Researcher: What are we starting from, and how does it sit? The binder is a 63-residue minibinder, and its target is a DUF4468 domain-containing protein from Dysgonomonadaceae.

Target: MRKNILVASIMLMLSLCLSAQQSSNSIFANVPVMNGRVVFQQFIPADNSLSADQKYSLLTKWAKDNYSGNRMVSGIRFNEKERSVTVSAKTELFLPTSIKEEDRKLMMNYRFDVSVTNGGLMLTIRDITFQKVALTNNQSISKIYSAEEMITDASIAASDEEKEFRISTRNETLAFVNSLYDSLFQFFSKKS

Starting binder: SSPELREAFRRPVEEYRRYARENGPEAGAEALEDILKAVNEEPNISPFDKSILKMMLRDAAQQ

The predicted pose of the binder on its target:
């Protein structure tokens, strides 16, 4: 059997090429609520020598490199006139070991837009939902929770028995959205 | 994520794909779970990059 050698080999390859970039950027420190909706919005500065068309070309490259041709992506749209990209995708969140093992995996759905602006890009992340990932083969029906129900200050304050779960979900959501910001920031900060 | 990191993901994903082809779907699914767990536990890969790598691995698992 070679499975353990495979896993070790894969992790060694990754460690040789890992970016030193860990997300220490806390551009999103809280969960903003606008008109009752969770919306993360932030400007991303870009190299000021880039034209609007050059920024859009790089943006489409970034989006295609990360999201094109993937089954976890439900939509990717390019709007050349507005110089914007819209992506709908999902990812697994992995909660810390203080959370019961059967509750540690969530599927997070998210949608984001990136638009070229003067001096950079505008990132907007919205339509965030969560669904528990069934660990066993029982007939489980997973409820979909909105970010508004799960990770806002109000939803955490209203919780008694789910408070740690909601805080953990919020922390992992913040880590993800900050790392999404950082990916775009680094891509547009490098000389091309 | 840099272009170098994205290229760096391609070779591990292809190595997994080769393993799954050579050993069949049950062995491939079992190995995928172990790889995904190792990726999740790796502190030096950002959550976004983990998301992208796991997408690539799941795609490779489906041929």

Modeller: The structures are computer models, and every effect on binding is predicted from them, not measured. Binder helices 1 and 2 lie against the target's largely hydrophobic N-terminal helix, around L6, I10, M11, M13 and L14. On helix 3, binder F48 nestles among target W62, Y67, F176 and L180, while binder K54 and R58 form salt bridges with target E92, and binder D59 with target R71.

Researcher: How do P12N, Y19K and D59N alter the way the binder recognises the target?

Modeller: Predicted recognition is about the same, so the starting design remains the current lead. N12 gives up proline's packing against target I10, M13 and L14. K19 only grazes target R2, where tyrosine lay against target K3 and L6. N59 trades the salt bridge with target R71 for a hydrogen bond to the target's G69 backbone. The pose shifts, and the contacts don't explain why these losses cost so little.

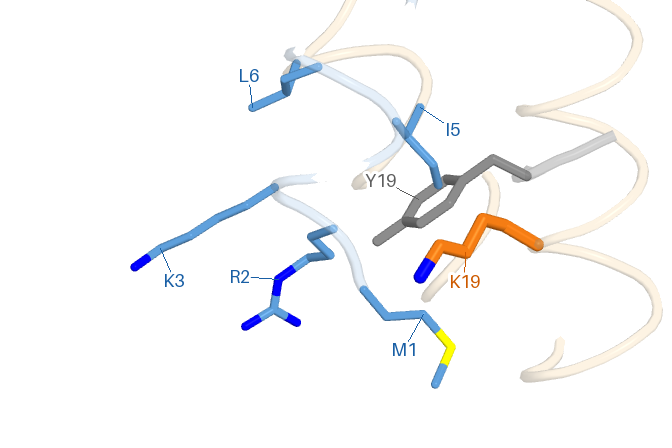
Binder Y19K near target R2, K3 and L6, with the old side chain in gray, the new one in orange and target residues in blue. In every panel, a dashed line is a polar contact in that particular model; the description keeps to bonds found in a majority of the models.

Researcher: True or false: F48M, S51L and M56A would boost affinity.

Modeller: False; predicted affinity falls steeply, and the changes are dropped. M48 keeps much of phenylalanine's site but loses target W62 and S183. L51 replaces a hydrogen bond to target T91 with packing on T91 and F176, and position 56 had little contact to lose. A flexible methionine may fill the aromatic site less well than a ring, though this step doesn't isolate it.

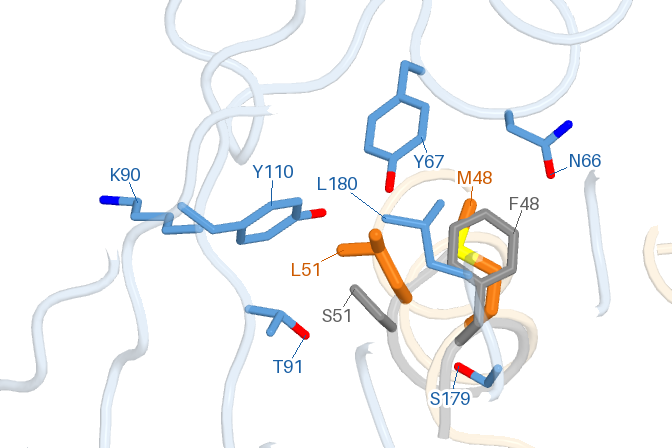
Binder F48M and S51L with target N66, Y67, T91, S179 and L180.

Researcher: Do L53F and R58Y compromise recognition?

Modeller: No, modelled recognition improves, and this becomes the current lead. Leucine reached target L14; F53 spans both I10 and L14. Y58 gives up arginine's salt bridge with target E92 and rests against target M72. Both rings plausibly cover hydrophobic surface better, but the gain belongs to the pair.

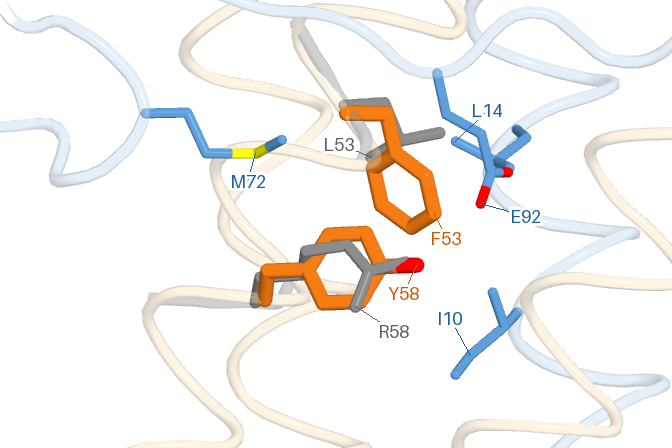
Binder R58Y and L53F with target I10, L14, M72 and E92.

Researcher: Which direction does affinity move with E22W, A31Y and S51N?

Modeller: Sharply downward in the prediction, so the current lead stands. Position 22 has no lasting target contact either way, and N51 still hydrogen-bonds to target T91. Y31 reaches target L6, V7 and I10, whereas alanine sat against target K3. Meanwhile, binder D34 stops packing against target K3, and binder V39 against target M11. The added bulk may disturb how the helices meet.

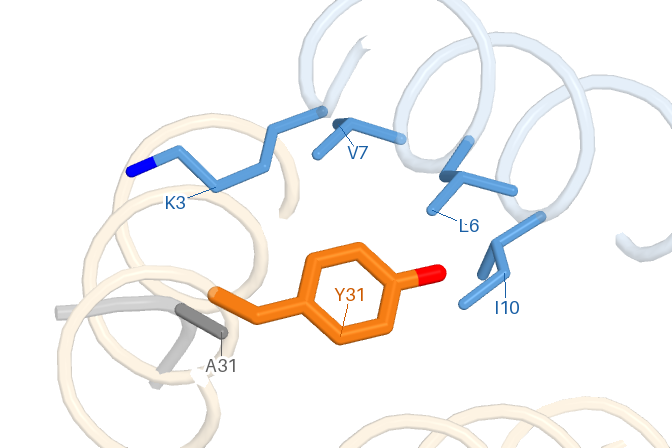
Binder A31Y with target K3, L6, V7 and I10.

Researcher: What do R6M, E30F and A31G do to recognition?

Modeller: It is predicted to stay about level, and they aren't carried forward. M6, like arginine in the current lead, only brushes target D65 and N66. F30 loses the salt bridge with target K3, and G31 loosens the packing there. Binder S1 gains a backbone hydrogen bond to target N66, and binder I35 meets target L6, which may compensate.

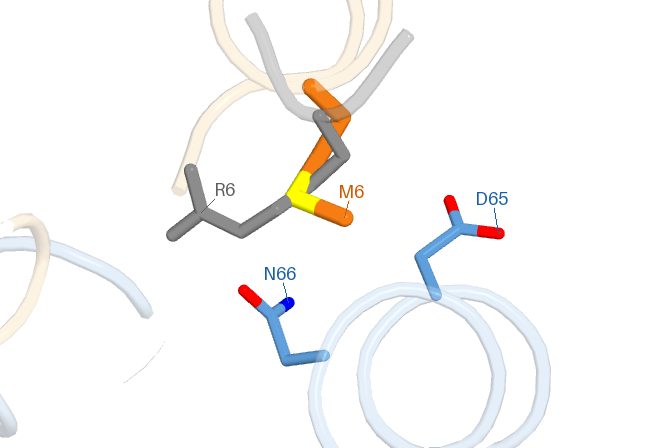
Binder R6M with target D65 and N66.

Researcher: True or false: S46N and S51V would raise affinity.

Modeller: False; computed affinity goes down, and neither is kept. N46 settles against target S179, which serine hardly reached, while binder P47 loses that contact. V51 packs against target T91 and F176 but has no hydroxyl to hydrogen-bond with T91. The new packing may not repay that lost bond.

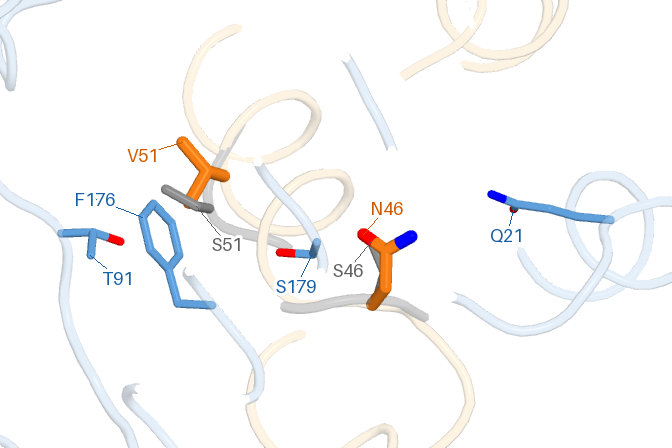
Binder S51V and S46N with target T91, F176 and S179.

Researcher: Is recognition compromised by A31D, N40D and M55H?

Modeller: Yes, severely in the model, so the current lead holds. The binder shifts its pose. D31 moves from target K3 to L6, and D40 leaves target E92 and F94 for P96 and T97. H55 lies against target F94, abandoning methionine's place among target Y67, N70 and M72. New salt bridges form elsewhere, but apparently cannot make up for the original seating.

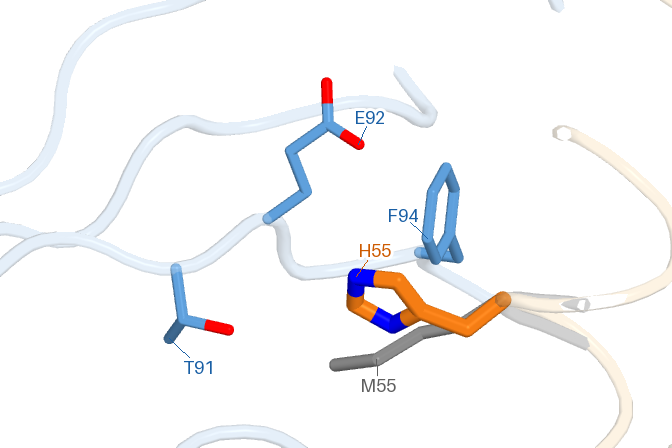
Binder M55H with target T91, E92 and F94, the old binder laid onto the new pose.

Researcher: Which way does affinity go with L5K, E22R and V39P?

Modeller: It is expected to drop a long way, and all three are set aside. K5 meets target Q21, where leucine skimmed target C17, and R22 gains only a glancing contact with target M1. P39 largely loses valine's packing against target M11. Proline also lacks the backbone NH that a helix uses for hydrogen bonding, so it may distort helix 2.

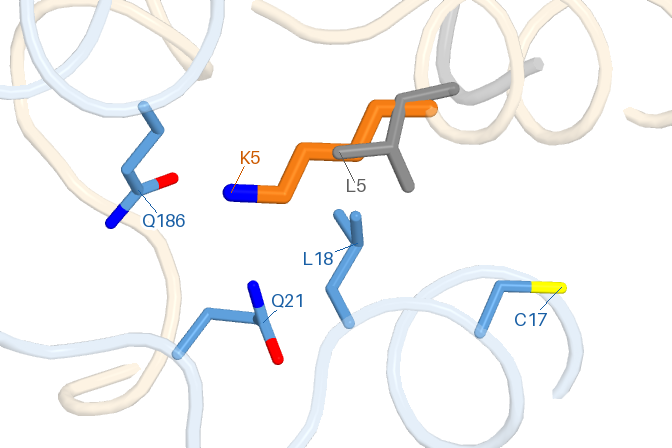
Binder L5K with target C17, L18, Q21 and Q186.

Researcher: How does recognition respond to Y16E, E22P and S51T?

Modeller: Predicted recognition worsens greatly, leaving the current lead in place. The contacts don't account for it: position 16 stays marginal, position 22 stays out of steady contact, and T51 keeps the hydrogen bond to target T91 while adding packing. Losing an aromatic residue and gaining a proline in helix 1 might unsettle the binder's own fold.

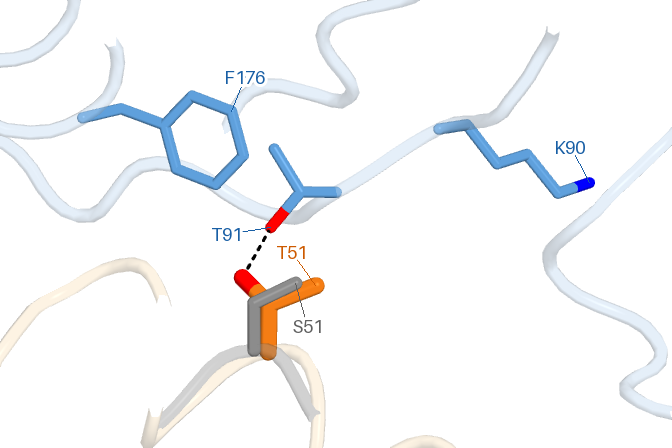
Binder S51T with target K90, T91 and F176.

Researcher: True or false: Y19H and F53Y would strengthen binding.

Modeller: False; modelled binding weakens, so both are discarded. H19 lies against target K3 and L6, as tyrosine did. Y53 keeps target L14 but loses I10, and binder R11 comes away from target M13. The added hydroxyl may be a poor match for that greasy stretch of helix, although H19 could contribute too.

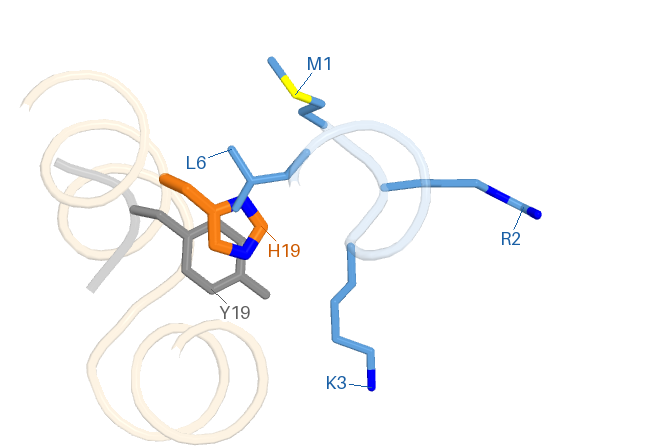
Binder Y19H with target M1, R2, K3 and L6.

Researcher: Do P3E, P12A and P47A impair recognition?

Modeller: No, predicted recognition improves greatly, and the current lead now carries these alongside F53 and Y58. E3 forms a salt bridge with target K61, replacing proline's packing on target K61 and F187. A12 keeps target I10 but loses M13; A47 keeps target A175 but loses F176 and S179. Binder S51 and K54 gain packing against target T91 and E92, respectively. Removing prolines may let the helices form and seat better, but no single change can be credited.

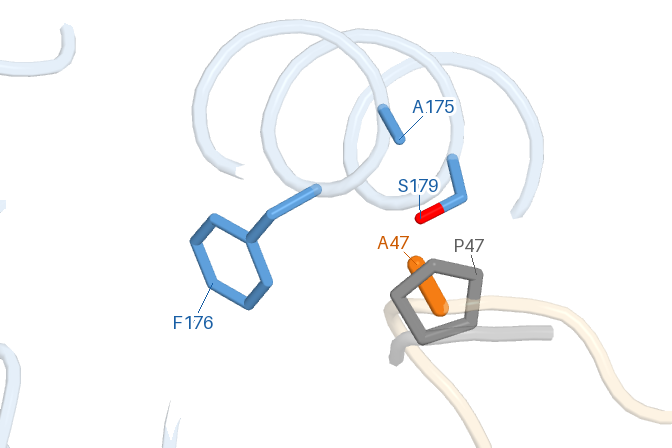
Binder P47A with target A175, F176 and S179.

Researcher: Where does affinity move with E30Y and K54F?

Modeller: Hardly anywhere, by prediction, and the current lead stays. Position 30 only grazes target K3, before and after. F54 exchanges lysine's salt bridge and hydrogen bond with target E92 for packing across E92 and F94. Binder L36 also reaches target F94, while binder N40 loses its bond to target E92. Hydrophobic gains seem to balance polar losses.

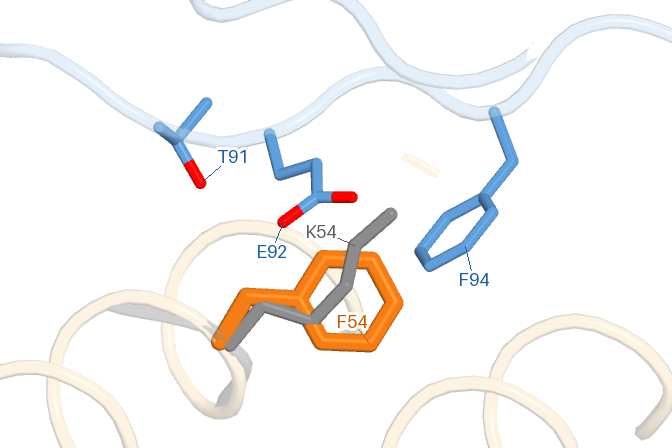
Binder K54F with target T91, E92 and F94.

Researcher: How do A12L and M55Y affect recognition?

Modeller: It becomes much worse in the model, and neither is retained. L12 adds target M13 and L14 to alanine's contact with I10. Y55 rests on target N70 and M72 but loses methionine's packing against target Y67 and T91, and the backbone hydrogen bond to N70. Binder E33 also loses its salt bridge with target K105. Either larger side chain could be nudging the binder out of position.

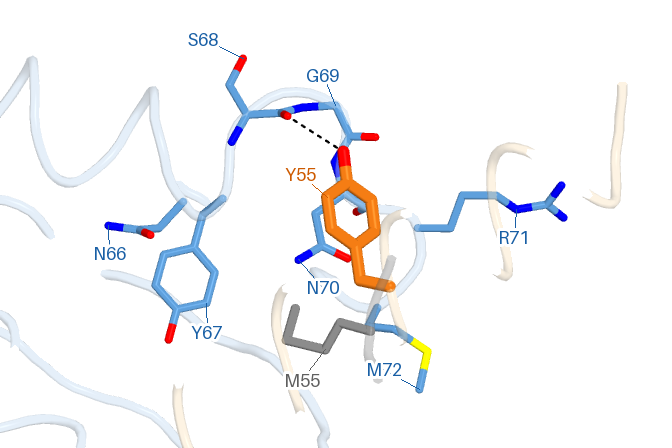
Binder M55Y with target Y67, N70, R71 and M72.

Researcher: True or false: R11E, F48Q and D59Q would increase affinity.

Modeller: False; predicted affinity plunges, and the current lead is unchanged. The model cannot place this variant reliably, so its contacts are unknown. R11 was marginal at target M13, but F48 occupied the aromatic site, and D59 held target R71 through a salt bridge and hydrogen bonds. Losing either the ring or that negative charge could matter.

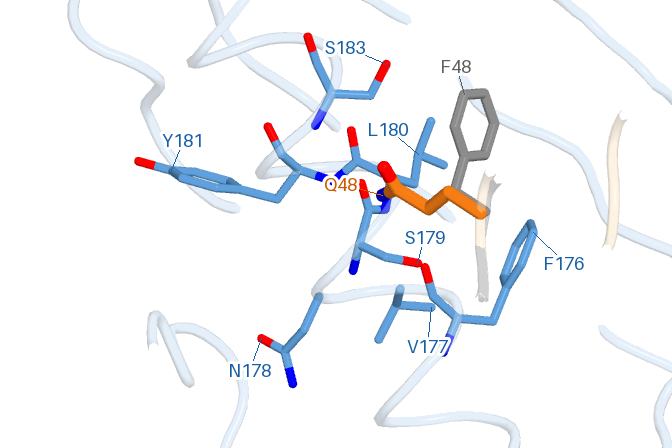
Binder F48Q with target F176, S179, L180 and S183, the variant laid onto the earlier design's pose.

Researcher: Do N23Q and F48Q compromise recognition?

Modeller: Yes, heavily, according to the prediction, and they are dropped. Again no trustworthy pose emerges. N23 only brushed target M1, whereas F48 was surrounded by target W62, Y67, F176 and L180. Since this step and the previous one share F48Q, the likeliest cause is a polar amide in a site that favors a hydrophobic ring.

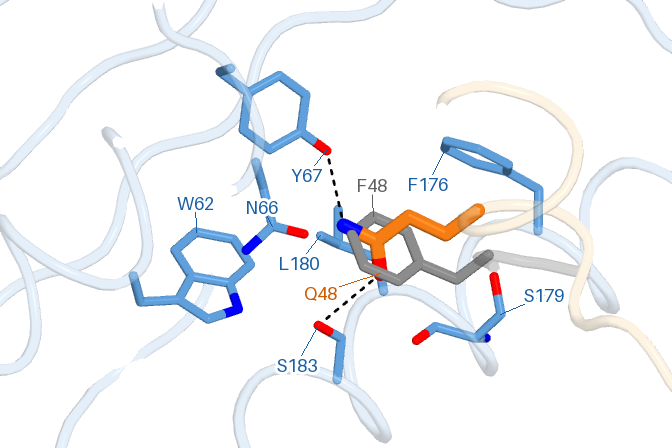
Binder F48Q with target W62, Y67, F176 and L180.

Researcher: Which design comes out best overall?

Modeller: The one carrying P3E, P12A, P47A, L53F and R58Y. It is predicted to bind far better than the start, with a confidently modelled interface.

Final binder: SSEELREAFRRAVEEYRRYARENGPEAGAEALEDILKAVNEEPNISAFDKSIFKMMLYDAAQQ

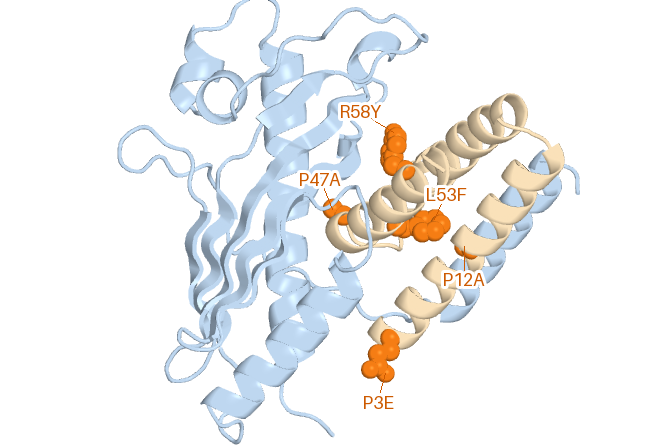
The whole final complex, with the target in pale blue, the binder in pale orange and side chains that differ from the start as orange spheres.

Researcher: What does this target want from a binder?

Modeller: The predictions favor phenylalanine at binder position 48, among target W62, Y67, F176 and L180, and another at 53, across target I10 and L14. They favor binder Y58 against target M72, a flexible M55 reaching target Y67 and T91, and alanines at 12 and 47. Around that packing, binder E3, K54 and D59 pair with target K61, E92 and R71, although the charges at 54 and 59 were each lost in a step that came out level.

Serine looks safest at binder 51, since every step replacing it fared worse. The predictions also argue against glutamine at 48, tyrosine at 53, rings at 55 and new prolines within helices. These changes all came in combinations, so each single-position preference is an inference, with F48 the best supported.